# Designing a minibinder against a Microlunatus acetyltransferase

Our target is a GNAT superfamily N-acetyltransferase from Microlunatus.

Target sequence: MIEIRPAAAGETAALVDCHLACWREAYREYASEAYLANVSGGRSARISYWTTKIDNGRAPWLALDDGEVIGLADAGPTEDDDLRPGLELFMIYVRAAHWGAGVGHRLLEAAIGDQPASLWVLDGNDRAVGFYRRHGFRPDGARKLHPGFRRPIIRMIRGRS

Starting binder: MTEAQRIARMVEALLKEMTALMKAQKAVRESGGDEELLERLKERYREAHKEFRALSGEGLAQF

A model of the two together, with the target as the first chain:
Amino acid sequence: MIEIRPAAAGETAALVDCHLACWREAYREYASEAYLANVSGGRSARISYWTTKIDNGRAPWLALDDGEVIGLADAGPTEDDDLRPGLELFMIYVRAAHWGAGVGHRLLEAAIGDQPASLWVLDGNDRAVGFYRRHGFRPDGARKLHPGFRRPIIRMIRGRS
Amino acid sequence: MTEAQRIARMVEALLKEMTALMKAQKAVRESGGDEELLERLKERYREAHKEFRALSGEGLAQF
């Protein structure tokens, strides 16, 4: 059974491990293995960061399969100056074994509901772009280089439906 | 410096900014702290968070 809820105190290590595993699974075809191994570093620091966020009422959403963390999403006030004030989906990840089972939709719904929102996504990640299009997002023309991947990312925006 | 070490330093810097912001917020709430400092710390945290997201792959969706 899949449960969607905010992360609780004490779940930060599982959250970080899930995030890093999802990260490796999602970007295997877009980045070198050396880069992926390097960005998986800093586990301790990541745990401290997320623990601080949770303790301050800024918990991300988790997807759990019989208590195992298999996905996460985080949203908040947009950090793009041309869209402030506004809602931004900062991330959404699902373990590859659970892709295509509606978990991403449930996480998106939990994190932002039907609200207007923006996000950034790798240009050429057709699976992700297609997912966002099905949820009403469209490219707005903004684009920049993701410094870690050294690949273009595009902004997508959804208005209230 | 390795990329992993660079990422860890960024997360540590982000944590430092968050901690400073929380302290300033508490001071303003409880004892009339420095409102200008609070606004500067909000912007510093926002910039640190943006930089971390850009380098850690946050904001990219899966499926």

Every structure and binding effect here is a computed estimate that only experiments could confirm.

## Trial 1: A61L

We begin in the binder's C-terminal loop with A61L. The alanine rests against the target's Tyr132. Computed binding stays about level, so the starting design remains our baseline. The leucine touches the target's Ile92 instead, and it may simply be trading one hydrophobic contact for another.

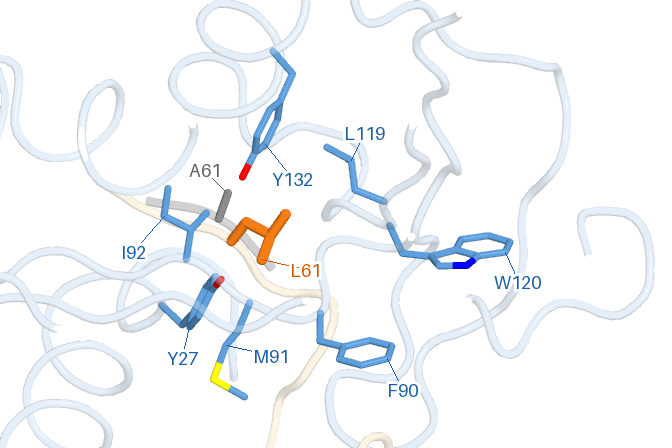
A61L near the target's Ile92 and Tyr132, with the old side chain in gray, the new one in orange and target residues in blue. Only one of the repeated predictions is pictured each time, with dashes for its possible hydrogen bonds; the discussion ignores those that don't recur across predictions.

## Trial 2: A4V

Now to the first helix, where A4V replaces an alanine that just grazes the target's Asn38 and Gly41. The prediction hardly moves, and we keep the alanine. Valine still only brushes Asn38, so its extra carbons seem to find little to cover.

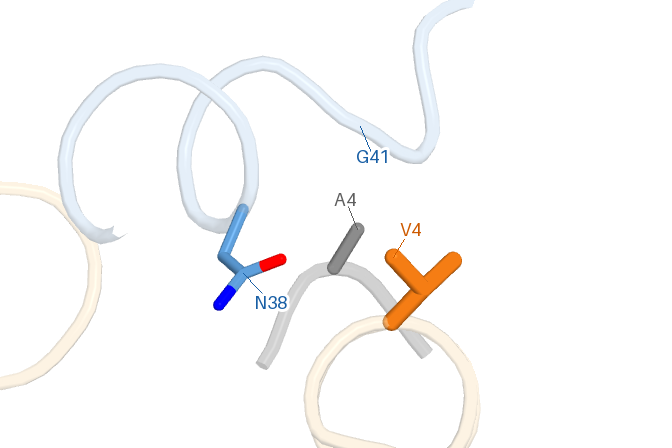
A4V beside the target's Asn38 and Gly41.

## Trial 3: H49F

H49F is in the second helix. The histidine hydrogen-bonds to the target's Tyr49 and Glu79, and lies against Glu79 and Phe90.

The modelled interface improves greatly, and this becomes the baseline. Phenylalanine keeps the packing against Glu79 and Phe90 but gives up the hydrogen bonds. Why might that pay? Burying a polar ring means stripping away its water, a cost that hydrogen bonds do not always recover. A nonpolar ring probably sits more comfortably beside the target's Phe90.

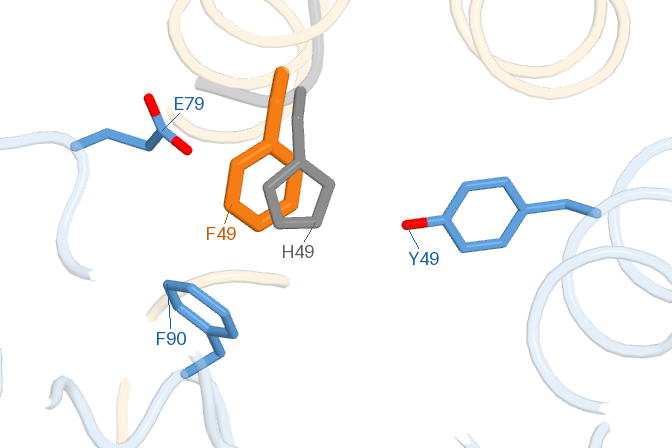
H49F with the target's Tyr49, Glu79 and Phe90.

## Trial 4: F49P

At the same position, F49P replaces the ring that lies against the target's Glu79 and Phe90. Computed binding goes down sharply, so phenylalanine stays. Proline hardly reaches Glu79, and the binder's Tyr45 loses its hydrogen bond to the target's Tyr49. Proline also lacks the backbone NH a helix relies on, so we are probably both emptying the site and straining the helix.

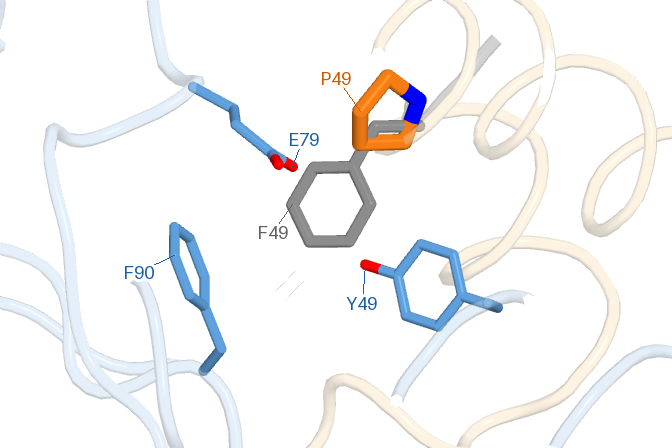
F49P with the target's Tyr49, Glu79 and Phe90.

## Trial 5: F52Q + F63M

Here we have F52Q + F63M. Phe52, in the second helix, skims the target's Arg46. The terminal Phe63 sits against the target's Ile92, Tyr93 and Phe131, with a backbone hydrogen bond to Arg127.

The pair comes out roughly even in the prediction and is not kept. Gln52 is just as peripheral. Met63 retains the Ile92, Phe131 and Arg127 contacts and reaches Gly104 and Ala128, suggesting that a flexible hydrophobic chain can stand in for the ring.

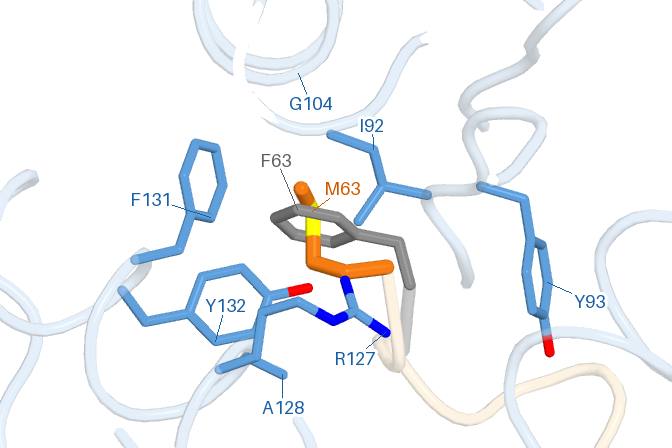
F63M among the target's Ile92, Tyr93, Arg127, Ala128 and Phe131.

## Trial 6: E12Y + R46Q

In E12Y + R46Q, the first helix's Glu12 has only glancing contact with the target's Gly42 and Ala45. The binder's Arg46, on the second helix, lies against the target's Glu79 and Arg84, close to the latter's positive charge.

Predicted binding is essentially unchanged, as is our baseline. Tyr12 settles against Ala45, while Gln46 largely withdraws from its partners. Removing the arginine may relieve repulsion but costs packing, so gains and losses could be cancelling.

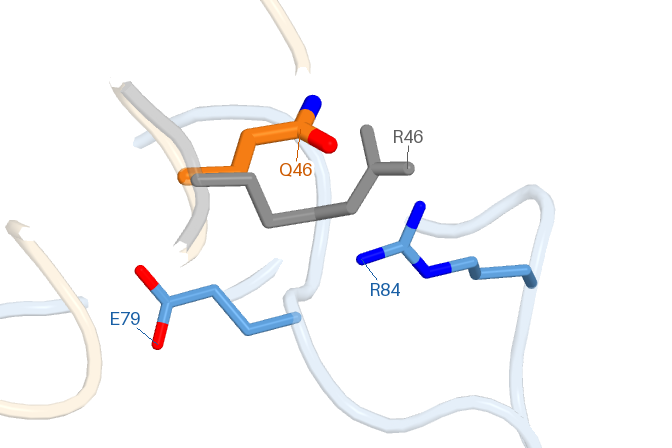
R46Q near the target's Glu79 and Arg84.

## Trial 7: A4T + E58M

A4T + E58M touches both ends of the binder. Ala4 now rests on the target's Asn38. Glu58, in the loop, lies against the target's His19 and Trp23 and forms a salt bridge with its Arg46.

This design comes out plainly ahead in the prediction, and we carry both substitutions forward. Thr4 contacts the target's Ala34, Tyr35 and Asn38, and hydrogen-bonds to Asn38. Met58 gives up the salt bridge and nestles among His19, Leu20, Trp23, Val39 and Arg46.

That largely hydrophobic pocket plausibly suits methionine better than a carboxylate, and threonine offers a hydroxyl that valine did not. Since the substitutions arrive together, we cannot divide the credit.

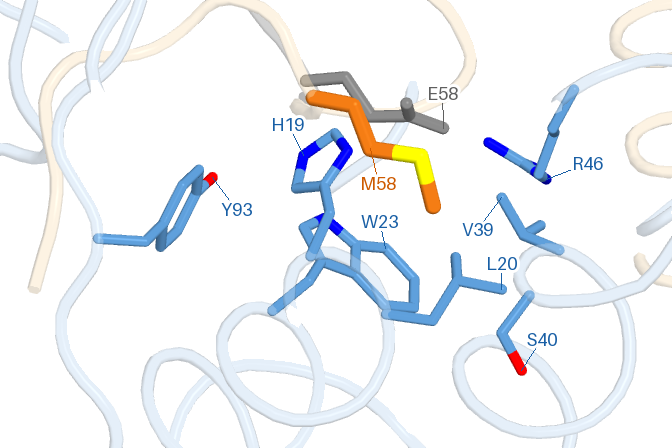
E58M among the target's His19, Leu20, Trp23, Val39 and Arg46.

## Trial 8: K16E

K16E reverses a charge on the first helix, where the lysine leans on the target's Ala45. The modelled interface holds about steady, and we retain lysine. Glutamate makes only faint contact with Ala45. With no charged partner evident for either residue, the sign of the charge seems to matter little.

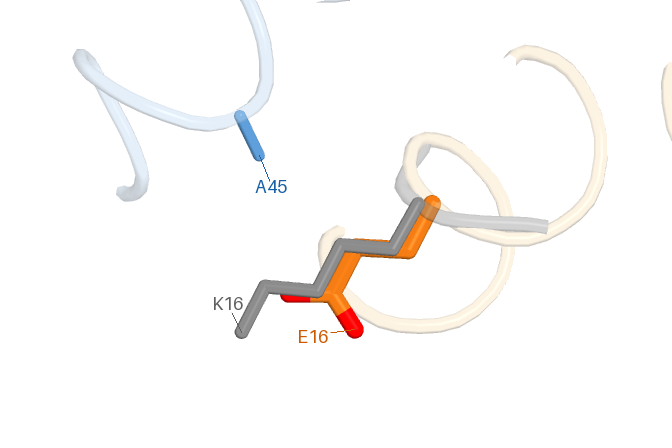
K16E beside the target's Ala45.

## Trial 9: E12S + M18F

Staying on that helix, we take E12S + M18F. Glu12 brushes the target's Gly42 and Ala45, and Met18 lies against its Tyr49.

The modelled interface deteriorates severely, and neither substitution is kept. Ser12 has no stable partner, Phe18 still meets Tyr49, and the binder's Thr19 loses the target's Thr52. A rigid ring may fit poorly where methionine could bend, but the contacts do not explain so large a drop, and the serine could contribute.

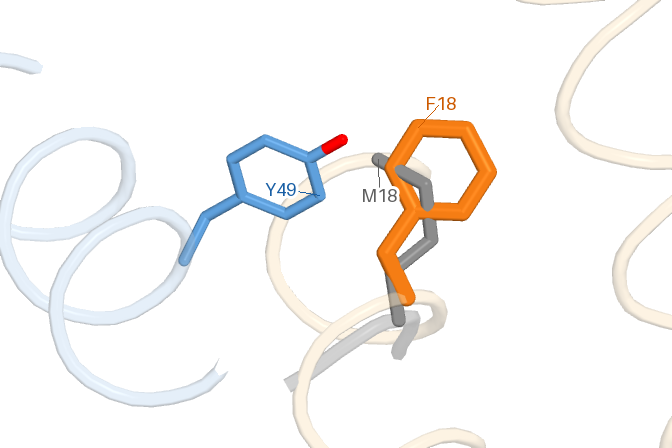
M18F beside the target's Tyr49.

## Trial 10: Q62N

Q62N shortens a loop side chain. The glutamine contacts the target's Tyr27, Tyr93, Val121 and Leu122 and hydrogen-bonds to Asn125. We see little difference in computed binding and stay with glutamine. Asparagine keeps Tyr27 and the Asn125 bond while dropping the other packing, so an amide that reaches Asn125 may be enough.

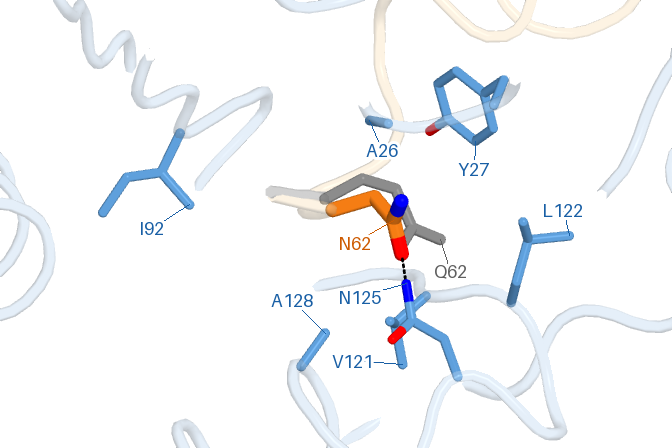
Q62N with the target's Tyr27, Val121, Leu122 and Asn125.

## Trial 11: V11Q

With V11Q we alter a first-helix valine that lightly touches the target's Val39 and Arg46. The substitution is expected to hurt, so valine stays. Glutamine does pack against Val39, but the binder's Met58 loses both Val39 and Trp23. Notice the exchange: a longer side chain may be gaining its contact at a neighbor's expense.

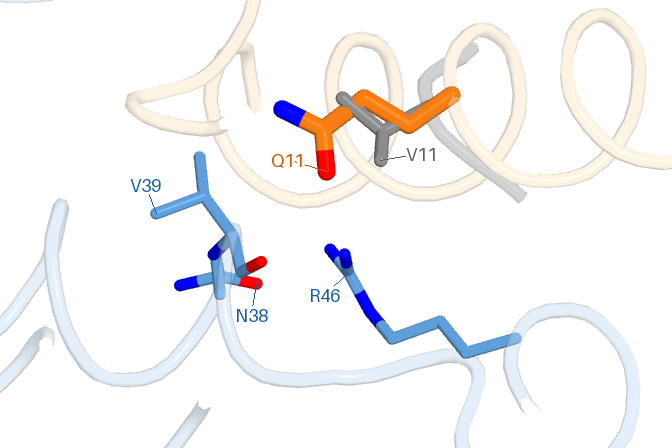
V11Q near the target's Asn38, Val39 and Arg46.

## Trial 12: R53H + G57V

Next is R53H + G57V. Arg53, on the second helix, forms salt bridges with the target's Glu79 and Glu88 and a backbone hydrogen bond to His146. Gly57, at the start of the loop, passes close to several target rings, including Trp23, Tyr27 and Tyr35.

The pair falls behind in the prediction and is set aside. His53 contacts the target's Trp120 but loses the salt bridges, and Val57 meets Trp23. Shorter and mostly uncharged, histidine is a poor substitute beside glutamates, while valine may restrict a turn that glycine allows. Either could be responsible.

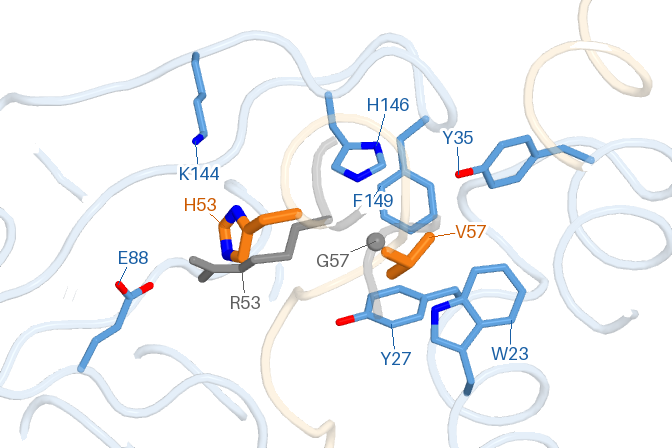
R53H + G57V with target residues including Trp23, Tyr27, Tyr35, Glu88 and His146.

## Trial 13: F63M

Now we see F63M alone. The phenylalanine contacts the target's Ile92, Tyr93, Arg127 and Phe131. Computed binding is much the same, and the baseline stands. Methionine packs with Ile92, Ala128 and Phe131 and preserves the backbone bond to Arg127. This site appears to accept hydrophobic bulk whether or not it is aromatic.

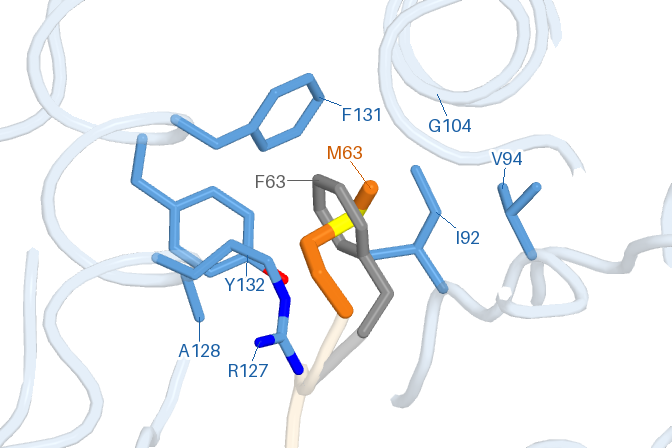
F63M among the target's Ile92, Arg127, Ala128 and Phe131.

## Trial 14: V11M + M18L

V11M + M18L changes two hydrophobic residues on the first helix. Val11 grazes the target's Val39 and Arg46, and Met18 rests on its Tyr49.

Computed binding goes down, and we keep the originals. Met11 reaches Val39 and Leu18 maintains the Tyr49 contact, but the binder's Met58 loses the target's His19. As with glutamine, a longer residue at position 11 accompanies a disturbed Met58, which hints at crowding. We cannot rule out a cost from the leucine.

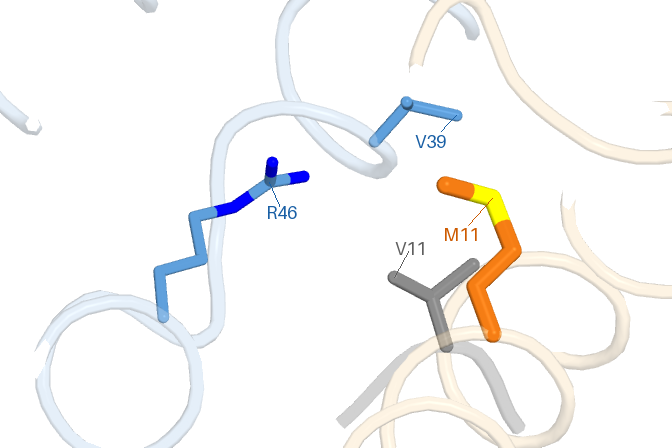
V11M near the target's Val39 and Arg46.

## Trial 15: A8F

A8F puts a ring on the first helix where alanine sits against the target's Asn38. The modelled interface deteriorates, so alanine remains. Phenylalanine spreads over the target's Asn38, Val39, Gly41 and Gly42, yet the binder's Thr4 loses Ala34 and its Ser56 loses a backbone bond to Tyr35. The ring may be propping the surfaces apart, even as it makes contacts of its own.

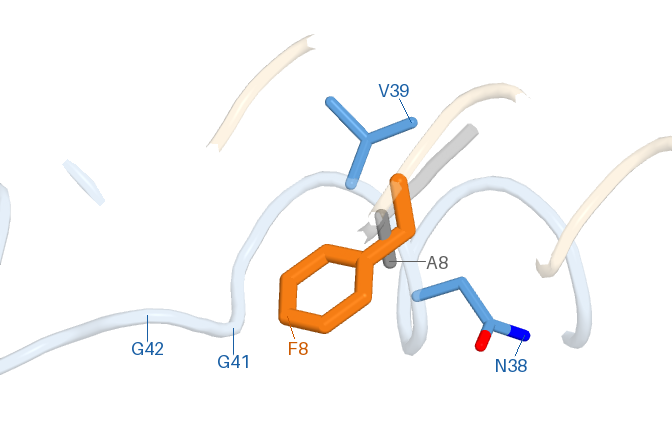
A8F against the target's Asn38, Val39, Gly41 and Gly42.

## Trial 16: L15V + K50R

L15V + K50R changes one residue on each helix. Leu15 lies across the target's Ala45, Arg46 and Tyr49, and Lys50 leans on its Glu79.

The prediction is close to a tie, and neither is adopted. Val15 keeps the same partners. Arg50 hydrogen-bonds to the backbone of Glu79 and forms a salt bridge with Asp81, while the binder's Thr4 loses its hydrogen bond to the target's Asn38. The new interactions may be offset by such losses, or worth little in competition with water.

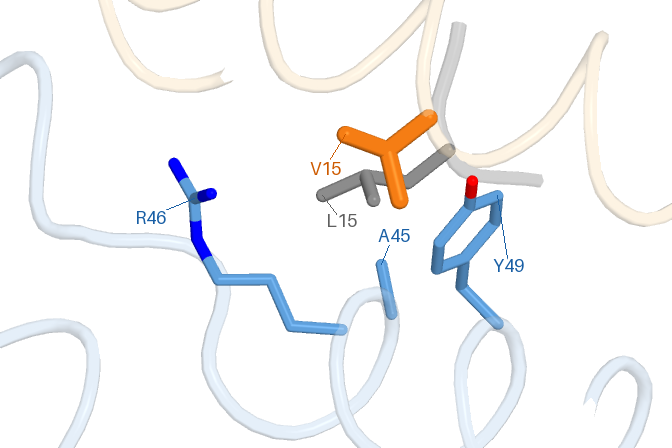
L15V with the target's Ala45, Arg46 and Tyr49.

## Trial 17: S56Y + F63Q

Consider S56Y + F63Q. Ser56 ends the second helix, with backbone hydrogen bonds to the target's Trp23 and Tyr35. Phe63 occupies the site lined by the target's Ile92, Tyr93, Arg127 and Phe131.

Together they are expected to hurt, and the baseline holds. Tyr56 takes up contacts with His19, Trp23, Val39 and Arg46, while the binder's Met58 loses His19, Trp23 and Val39, so they seem to compete for one pocket. Gln63 keeps Phe131 and hydrogen-bonds to the target's Arg134, but leaves Ile92 and Tyr93. Its polarity may be a further cost.

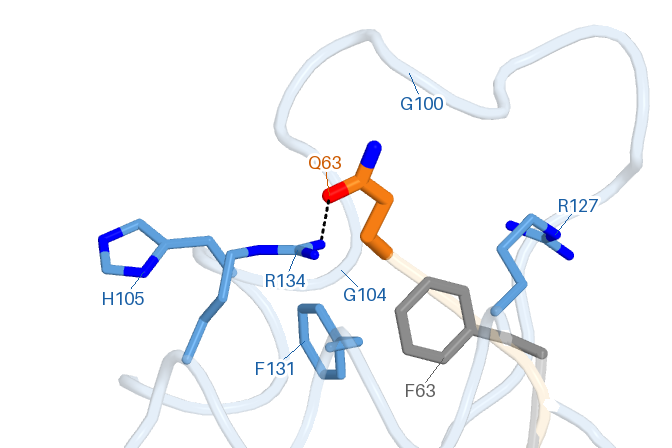
F63Q near the target's Arg127, Phe131 and Arg134, with the old binder superimposed on the new pose.

## Trial 18: S56I + G59M

In S56I + G59M, we again replace the serine whose backbone bonds to the target's Trp23 and Tyr35, along with a loop glycine that skims its Phe90 and Met91.

This pair comes out behind in the prediction and is dropped. Ile56 holds on to Trp23 but not Tyr35, Met59 meets the target's Tyr27, and the binder shifts position. Added bulk may prevent the loop from seating as before, though we cannot tell which substitution matters more.

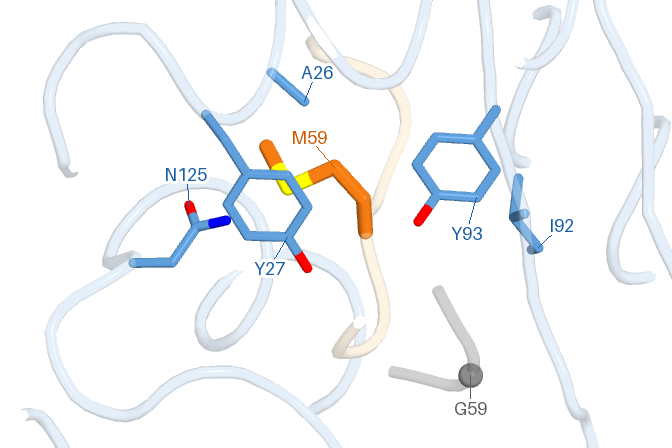
G59M near the target's Ala26, Tyr27 and Tyr93, with the old binder superimposed on the new pose.

## Trial 19: F52Y

F52Y adds a hydroxyl to a second-helix ring that only brushes the target's Arg46. Predicted binding barely changes, and phenylalanine stays. Tyrosine does hydrogen-bond to that arginine, but the bond may do little more than replace one with water.

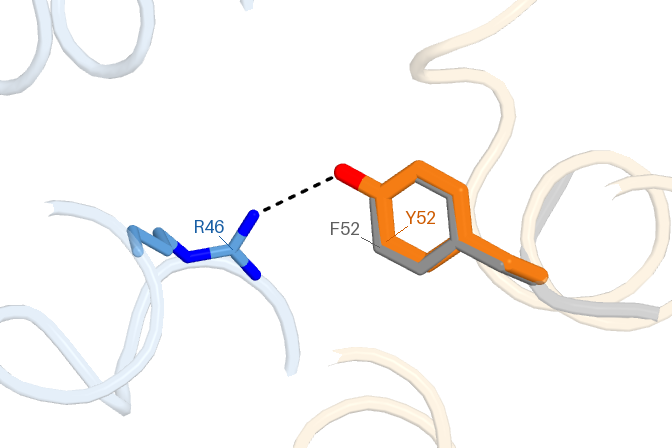
F52Y beside the target's Arg46.

## What this target wants from a binder

Our best design is the baseline from trial 7, carrying A4T + H49F + E58M. It comes out far ahead of the start in the prediction, with a confidently modelled interface.

Final binder: MTETQRIARMVEALLKEMTALMKAQKAVRESGGDEELLERLKERYREAFKEFRALSGMGLAQF

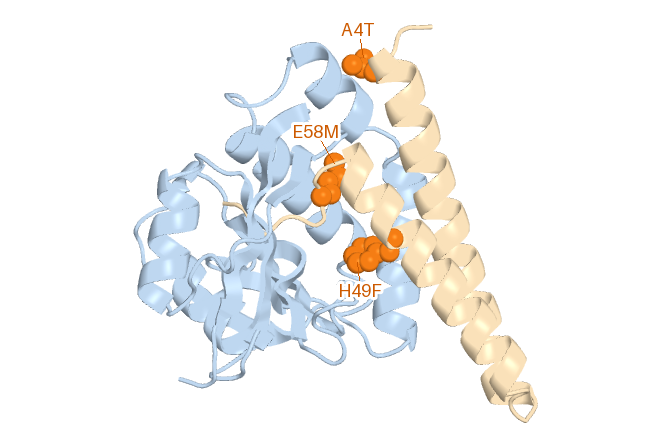
The final complex, with the target in pale blue, the binder in pale orange and side chains that differ from the start as orange spheres.

So what do the predictions favor? The clearest preference is for a nonpolar aromatic ring at binder position 49, against the target's Glu79 and Phe90. They also favor, as a pair, a small hydrogen-bonding threonine at position 4 by the target's Asn38 and a flexible, hydrophobic methionine at 58 in the pocket around its Leu20, Trp23 and Val39.

Around these, the favored design holds the target's Tyr49 with Leu15, Met18, Met22 and Tyr45, and its Glu79 and Glu88 with a long, positive Arg53. The binder's Leu60 and Ala61 make backbone hydrogen bonds to the target's strands at Phe90 and Trp120. Position 62 accepts either amide toward the target's Asn125, and position 63 takes phenylalanine or methionine. Binder positions 16 and 52 look tolerant.

The predictions argue against proline at 49, a bulky ring at 8 and longer side chains at 11. On the weaker evidence of paired substitutions, they also favor keeping Met18 and Arg53 and leaving positions 56, 57 and 59 small. Above all, they favor side chains that suit the local chemistry without displacing their neighbors, since an added contact or salt bridge often brings no computed gain.